# Mutating a minibinder against a protein-glutamate O-methyltransferase

The target is a protein-glutamate O-methyltransferase from Nitrososphaerota.

Target sequence: MSVLEAITDQQLEQIGKIMKDKIGKDLKQFKKPFLGRRITARMRSVGVVDGSEYAKILASDATEPTLLFKSFSINVTEFYRDLFVWQLISSKIIPEITKKRTALKVWSAGCASGEEPYSLAILLREALGQRSKFSVIATDISAEAIARAKKGQYLTQNIKNLTPDLVSKYLISNGNDSYTVNDSIKETVTFEQGDILSYPVDKADLITCRNVLIYYDKPAQELVFKRFHKSLVSDGYLVIGQDETMMGVESSKLFSCAFARERIYKNTTPEVRQQ

Starting binder: MTERERRIRERAEERARQVEERGIDPEDAILQTLDAIDNVAENLEDVIEELEDGDDEDRDELLQEARRILDRLQEHAIELELLYEILEAQQAQQ

Predicted structure:
Amino acid sequence: MSVLEAITDQQLEQIGKIMKDKIGKDLKQFKKPFLGRRITARMRSVGVVDGSEYAKILASDATEPTLLFKSFSINVTEFYRDLFVWQLISSKIIPEITKKRTALKVWSAGCASGEEPYSLAILLREALGQRSKFSVIATDISAEAIARAKKGQYLTQNIKNLTPDLVSKYLISNGNDSYTVNDSIKETVTFEQGDILSYPVDKADLITCRNVLIYYDKPAQELVFKRFHKSLVSDGYLVIGQDETMMGVESSKLFSCAFARERIYKNTTPEVRQQ
Amino acid sequence: MTERERRIRERAEERARQVEERGIDPEDAILQTLDAIDNVAENLEDVIEELEDGDDEDRDELLQEARRILDRLQEHAIELELLYEILEAQQAQQ
């Protein structure tokens, strides 16, 4: 039995109803162990050991629902996470897309503190040139993550996969092992708070949704892939995280695997009706 | 507290200081690692169910190995949860 898991299914359902009522957030889309850990951590922070007592605190305290929801943020990431994936995007995917289009739209879905969308922007600027036209749309369900991403400030460990040349071109040193993404990159990225299940993006050439889906249950993942299929152009690309798979997801039929090791998938055309 | 438990605690405390100096929140890192273990365990459980319903030649041997791996994942999760508690207790004292 997990030391962090002390929540029954009934208590989890009770907490979920309170969270929906208090701040309008639907927790049913997330996996139960993920929720259980965050709830148990908050319970310890407020000094209770019983999930029903915690539910009473959620119902009566003005700030605890927000604090619980903030604890669902994933804040551990870096620029060019899994560098070999980004090398393949640069060498194979971007050249393929640019054969057909002169301006690109890219969606970083679940962008966290911004390392991923800024990585996309740097990669695109390098591949397409300094006068190139592209836009990166970056969304995350966490307002706090979006606020941090807009500042574009990072420590040395967050940028360790950037070469010194890229750092000198696109980041400004703040001193104390801290860096800020420069304005030429920031202006290519639009940050919005948004749920990947509802945020509207149309005609994207590339979607990255990496290291996010593992927190969603299978029915929610089905909906996400259906939305990505509609959001992508017919020959657009989807990149998911190294710890993620489309295996066991019905909506995976909407994509063909382009590079299995890198978790890169190509969108398909609408299914042709058989006679 | 046993001597082994004290050594584990001392190592966790030192690691936590090193991570804080580098700007990583060690509690968040542990929770993220636990989430990844759950994802792998869930995928392995799906494999086990498929093998139980199937007719693979080496079914019994594969099931035994898959269940052994699942048990080891759960053991590691417990160890990480203990590390989380140690780090959380350090934060409460400061």
């Amino acid at each position: 039995m997990s030391v962090l898991e002390a929540i029954t299914d009934q208590q989890l359902e009770q907490i979920g109803k309170i969270m929906k009522d208090k701040i309008g957030k639907d927790l049913k889309q997330f996996k139960k162990p993920f929720l259980g850990r965050r709830i148990t951590a908050r319970m310890r922070s407020v000094g209770v050991v019983d999930g029903s007592e915690y539910a009473k605190i959620l119902a009566s305290d003005a700030t605890e629902p927000t604090l619980l929801f903030k604890s669902f943020s994933i804040n551990v990431t870096e620029f060019y996470r899994d560098l070999f994936v980004w090398q393949l995007i640069s060498s194979k995917i971007i050249p393929e897309i640019t054969k057909k289009r002169t301006a690109l739209k890219v969606w970083s879905a679940g962008c966290a503190s911004g390392e991923e969308p800024y990585s996309l922007a740097i990669l695109l600027r390098e591949a397409l040139g300094q006068r190139s036209k592209f836009s990166v749309i970056a969304t995350d369900i966490s307002a706090e993550a979006i606020a941090r991403a807009k500042k574009g400030q990072y420590l040395t460990q967050n940028i360790k996969n950037l070469t010194p040349d890229l750092v000198s071109k696109y980041l400004i040193s703040n001193g104390n092992d801290s860096y800020t993404v420069n304005d030429s990159i920031k202006e290519t990225v639009t940050f919005e708070q948004g749920d990947i299940l509802s945020y509207p993006v149309d005609k994207a050439d590339l979607i990255t949704c990496r290291n996010v889906l593992i927190y969603y249950d299978k029915p929610a993942q089905e909906l996400v892939f259906k939305r990505f299929h509609k959001s992508l152009v017919s020959d657009g690309y989807l990149v998911i995280g190294q710890d993620e798979t489309m295996m066991g997801v019905e909506s995976s039929k909407l994509f063909s695997c382009a590079f299995a090791r890198e978790r890169i998938y190509k969108n398909t055309t609408p299914e042709v009706r058989q006679q | 507290m046993t001597e082994r438990e004290r050594r584990i605690r001392e190592r966790a405390e030192e690691r936590a200081r090193q991570v804080e100096e580098r700007g990583i929140d060690p509690e968040d890192a542990i929770l993220q690692t636990l989430d990844a273990i759950d994802n792998v365990a869930e995928n392995l459980e799906d494999v086990i169910e498929e093998l139980e319903d199937g007719d693979d030649e080496d079914r019994d041997e594969l099931l035994q190995e898959a269940r052994r791996i699942l048990d080891r994942l759960q053991e590691h999760a417990i160890e990480l949860e203990l590390l989380y508690e140690i780090l959380e207790a350090q934060q409460a004292q400061q």

All structures and outcomes here come from comparing computer predictions, not from measurements.

## Round 1: R22Y

Binder R22, in helix 1, becomes tyrosine. The starting design has no reliable placement on the target, so the arginine's partners are unknown.

The modelled interface is essentially unchanged, and the starting design remains the running best. Trading a positive charge for an aromatic ring leaves the placement uncertain.

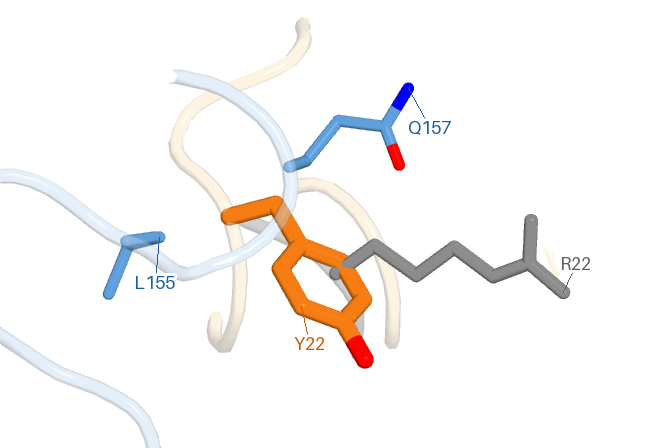
R22Y with target L155 and Q157, showing the old side chain in gray, the new one in orange and the target's residues in blue. Each close-up shows one of several predicted models, with close polar atoms joined by dashes; the discussion ignores those that don't recur across predictions.

## Round 2: I24V/L34F/D38N/E88L

This set shortens binder I24 in a loop, makes L34 aromatic in helix 2, and removes negative charges at D38 in helix 2 and E88 in helix 3. None has a dependable contact yet.

The combination is predicted to be damaging and is dropped. The binder still has no clear docking position, so contacts cannot explain the decline.

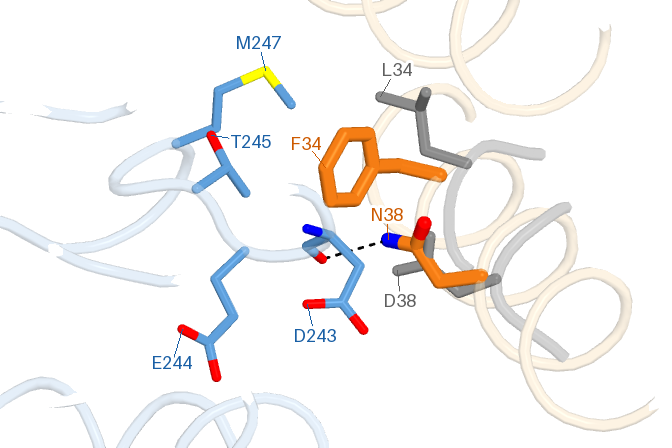
L34F and D38N with target D243, E244, T245 and M247, the old binder overlaid on the new pose.

## Round 3: N39A

Alanine replaces binder N39, a polar helix 2 residue with no established partner.

The mutation is predicted to be tolerated, and the running best stays as it is. A39 rests against target I214, a reasonable nonpolar pairing that brings no evident gain.

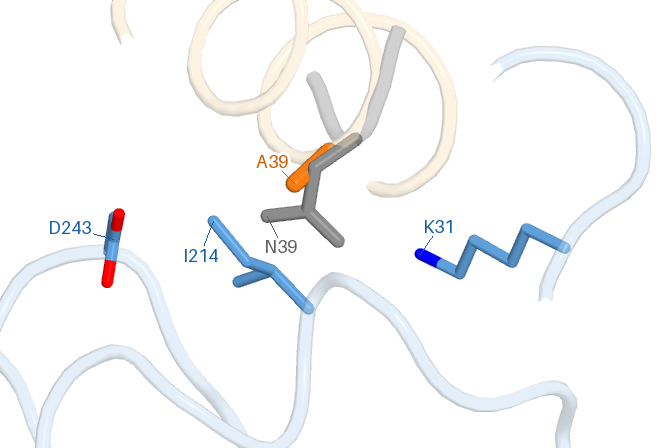
N39A with target K31, I214 and D243.

## Round 4: G23A/L34Y/D35E/E88D

Binder G23 gains a methyl group in a loop, L34 becomes tyrosine, the acid at 35 lengthens and the acid at 88 shortens. What the original residues touch is unresolved.

The modelled interface deteriorates, and the set is discarded. With neither version docked convincingly, the cause remains unclear.

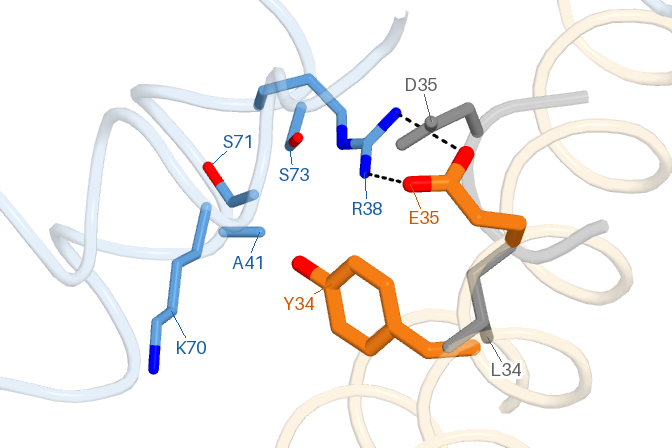
D35E and L34Y with target R38, A41, K70, S71 and S73, the old binder overlaid on the new pose.

## Round 5: A29W

Binder A29, a small helix 2 residue with no assignable contacts, becomes a bulky tryptophan.

The modelled interface improves, and A29W enters the running best. The binder now has a placement from which contacts can be read. W29 itself only grazes target V76, however, which hardly explains the gain. It may favor this placement indirectly.

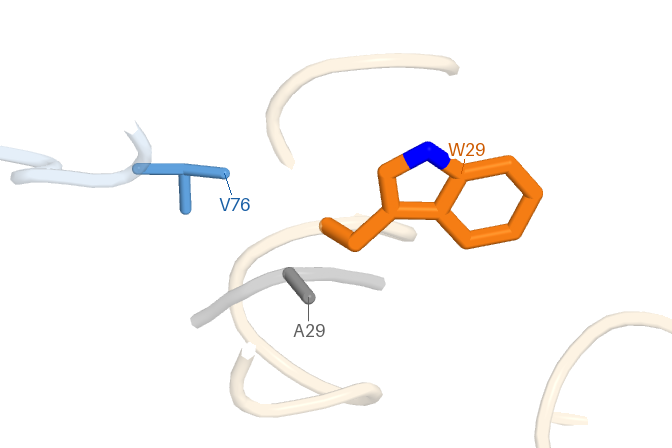
A29W with target V76.

## Round 6: E85A

Binder E85, in helix 3, lies against target V3 and hydrogen-bonds to its backbone. This round trims it to alanine.

The prediction holds steady, and the mutation is not kept. A85 loses the hydrogen bond but still touches target V3, suggesting that this bond near the target's chain end contributes little.

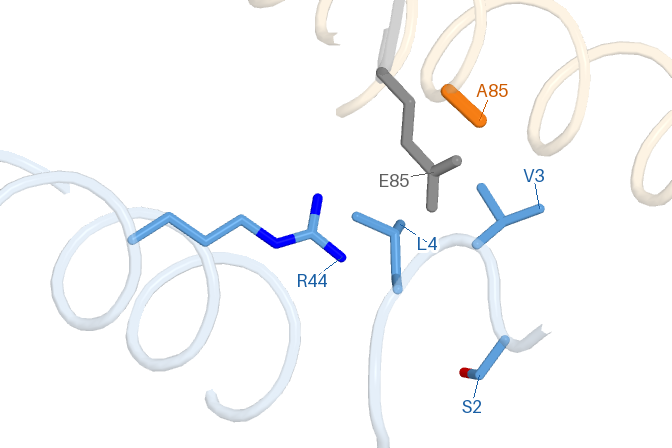
E85A with target S2, V3, L4 and R44.

## Round 7: D35Q

Glutamine replaces binder D35, which reaches from helix 2 to form salt bridges with target R37 and R38 while leaning on target Y215.

The change is predicted to be damaging, so D35 stays. With Q35, the binder loses its well-defined placement. A neutral amide can form hydrogen bonds but cannot offset the charge of neighboring arginines, so the aspartate probably acts as an anchor.

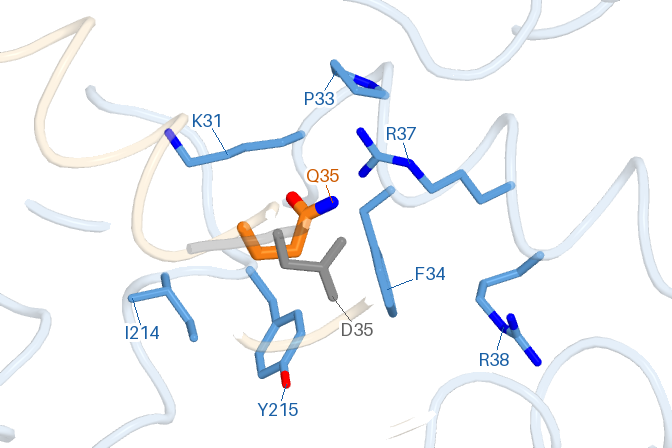
D35Q with target residues including R37, R38, I214 and Y215.

## Round 8: N43E

Further along helix 2, binder N43 hydrogen-bonds to target K218. Here it becomes glutamate.

The modelled interface deteriorates, and the running best keeps its asparagine. An acid near a lysine looks attractive, yet the docking becomes too uncertain to assign new contacts. One possibility is that another negative charge is unwelcome beside the binder's own E42 and D46.

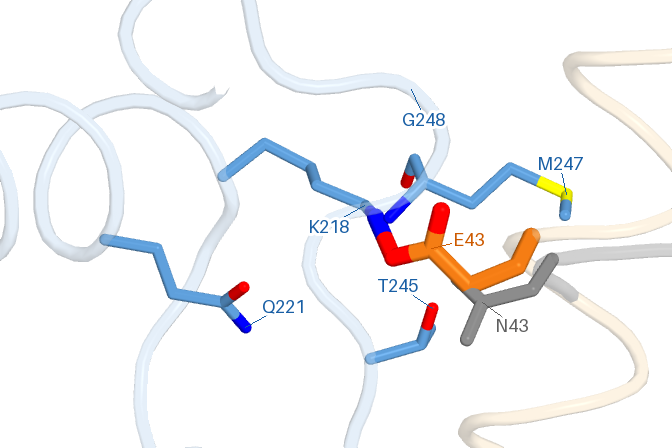
N43E with target K218, Q221, T245, M247 and G248.

## Round 9: V40L

Binder V40, in helix 2, makes no consistent contact with the target. Leucine extends it by one carbon.

The modelled interface improves greatly, and V40L joins A29W in the running best. L40 presses against target D243, and the whole binder shifts. Binder R22 gains a hydrogen bond to the backbone of target T77 and contact with target Q157, while binder W29 settles onto target V76. In exchange, binder N43 loses its bond to target K218, and binder Y84 leaves target L4.

Leucine reaches further than valine and generally suits helices better. Since it is no natural partner for an aspartate's charge, the benefit likely comes from shape and the resulting repositioning.

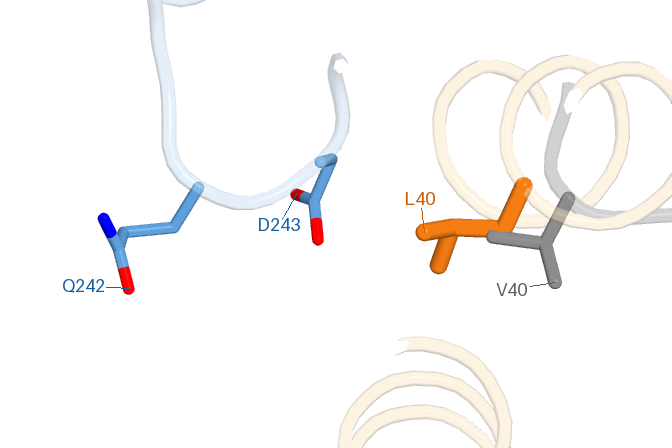
V40L with target Q242 and D243.

## Round 10: L31W/D46E/E61W/R72I

In helix 2, binder L31 sits against target R37 and I74, while binder D46 pairs with target K218 and touches target G248. In helix 3, binder E61 skims target M247, and binder R72 forms a salt bridge with target D243.

Mutating them together is predicted to be severely damaging, and nothing carries forward. W31 only brushes target R37, R38, A41 and I74, and I72 makes faint contact with target Q242 and D243. E46 preserves its salt bridge, and W61 lies on target M247. Elsewhere, binder D28 and Q32 lose interactions with target I74, as does binder L62 with target M247.

The missing salt bridge at 72 and poorer fit at 31 are plausible causes, but neither is tested alone.

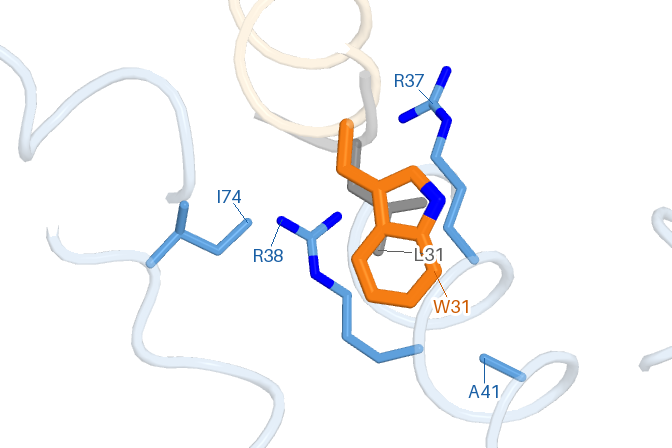
L31W with target R37, R38, A41 and I74.

## Round 11: L31F

Binder L31, still resting on target R37 and I74, now becomes phenylalanine.

This swap is predicted to be tolerated, leaving the running best unchanged. F31 lies against target R37, R38 and A41 but gives up target I74, whose backbone also loses its hydrogen bond with binder Q32. Gains and losses appear to cancel.

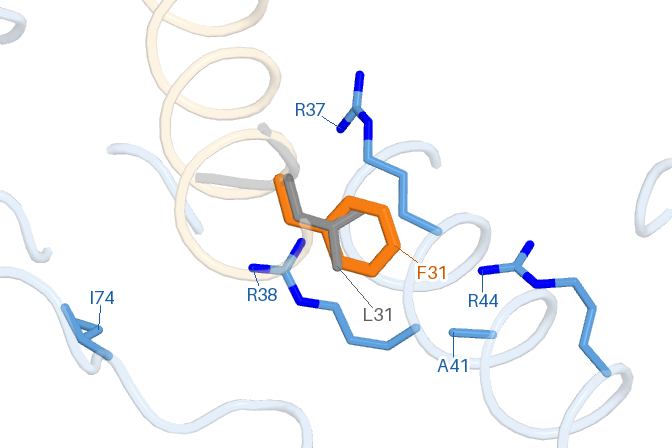
L31F with target R37, R38, A41, R44 and I74.

## Round 12: D28W/E42Y/N43L/R72Y

Aromatic or nonpolar side chains replace four polar ones. Beforehand, binder D28 touches target I74 and binder N43 touches target T245. Binder E42 and R72 form salt bridges with target K31 and D243, respectively.

The modelled interface deteriorates sharply, and the set is rejected. W28 meets target S71, Y42 rests on target K218, L43 stays against target T245, and Y72 hydrogen-bonds to target Q242. Both salt bridges disappear, along with the contact between binder H76 and target D243.

Packing seems a poor substitute for charge pairing here. R72 is also replaced in round 10, which hints at its importance, although the accompanying mutations could be responsible.

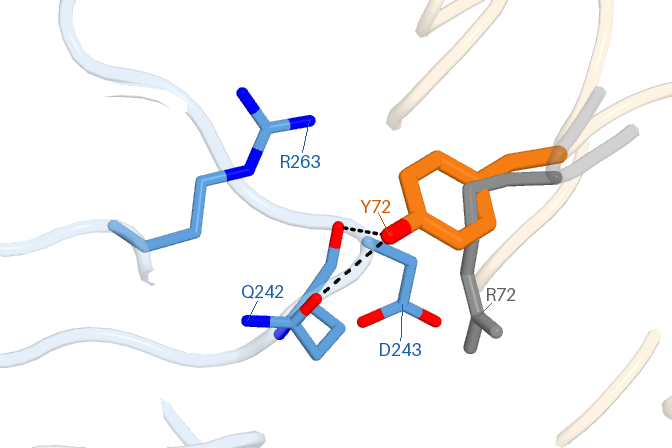
R72Y with target Q242, D243 and R263.

## Round 13: D46S

Serine replaces binder D46, the helix 2 acid that forms a salt bridge with target K218 and sits against target G248.

The prediction marks this as damaging, so the aspartate remains. S46 keeps both neighbors, but its link to the lysine is now an ordinary hydrogen bond. That points to the negative charge as the useful feature.

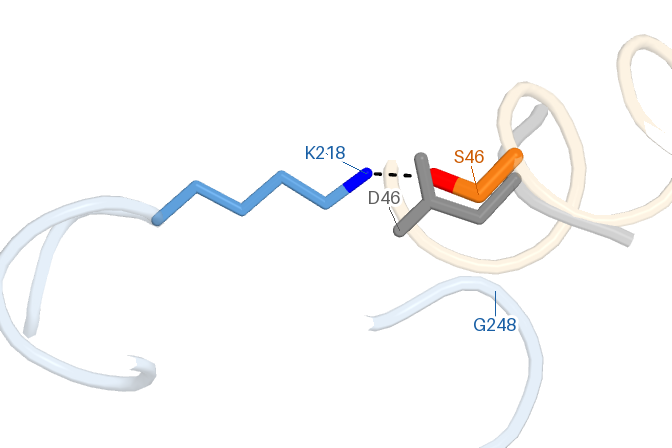
D46S with target K218 and G248.

## Round 14: Q18R

Binder Q18, in helix 1, only just reaches target E78. Arginine makes it longer and positively charged.

The modelled interface comes out about level, and the running best is unchanged. R18 forms a salt bridge with target E78 and a hydrogen bond to target N161, while binder Q32 loses its bond to the backbone of target I74. That loss, or the cost of pulling charged groups away from water, may offset the new contacts.

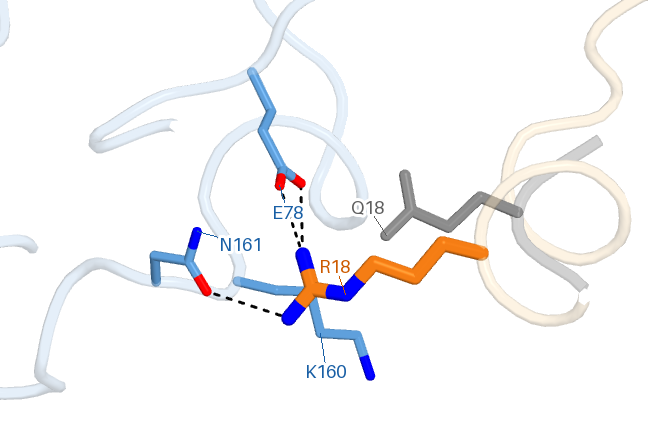
Q18R with target E78, K160 and N161.

## Round 15: Q18R/W29A/Q32E/E81K

Binder Q18 grazes target E78, and binder W29 rests on target V76. Binder Q32, in helix 2, also touches that valine and hydrogen-bonds to target Y215 and the backbone of target I74. Binder E81, in helix 3, has no persistent target partner.

Together, the mutations are predicted to be advantageous, and all enter the running best. R18 pairs with target E78, while A29 scarcely reaches target V76. E32 gives up the backbone bond but lies against target V76 and Y215, still hydrogen-bonding to the tyrosine. K81 finds no lasting contact. Binder R22 and L31 gain packing against target E78 and R38, respectively.

Q18R alone makes little difference, so the gain probably involves the other mutations or their combination. The tryptophan that helps in round 5 appears dispensable in this setting.

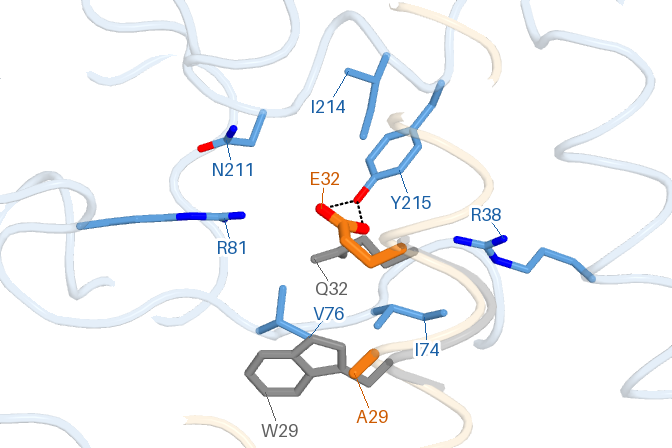
Q32E and W29A with target residues including R38, I74, V76 and Y215.

## The resulting design

The best design overall comes from round 15, with a modelled interface far better than the starting one. It carries Q18R/Q32E/V40L/E81K, with position 29 back to alanine.

Final binder: MTERERRIRERAEERARRVEERGIDPEDAILETLDAIDNLAENLEDVIEELEDGDDEDRDELLQEARRILDRLQEHAIELKLLYEILEAQQAQQ

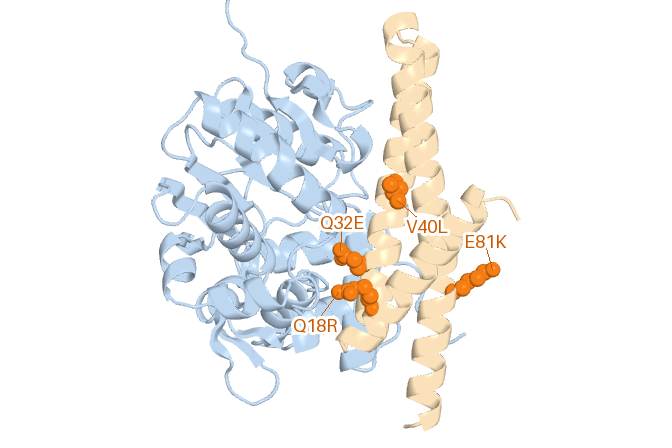
The final complex, with the target in pale blue, the binder in pale orange and side chains that differ from the start as orange spheres.

## What this target wants from a binder

The predictions favor an acidic helix 2 facing the target's basic residues. Binder D35 pairs with target R37 and R38, binder D38 with target R37, binder E42 with target K31, and binder D46 with target K218. Single mutations support the acids at 35 and 46 most directly.

Among these charges, the predictions favor medium-sized nonpolar side chains. Leucine at binder position 40, against target D243, gives the largest single-mutation gain. Position 31 accepts leucine or phenylalanine beside target R37.

The flanking helices supply positive charge in the model: binder R18 and R22 meet target E78, and binder R72 meets target D243. Binder E32 against target Y215 also belongs to the favored arrangement, though none of these residues is shown to help alone.

The predictions argue against neutralizing binder D35 or D46, against glutamate at 43 (tried only before the binder shifts), and against sets of bulky substitutions that remove salt bridges. Extra contacts alone do not guarantee a better modelled interface, so each gain is worth weighing against what is lost elsewhere.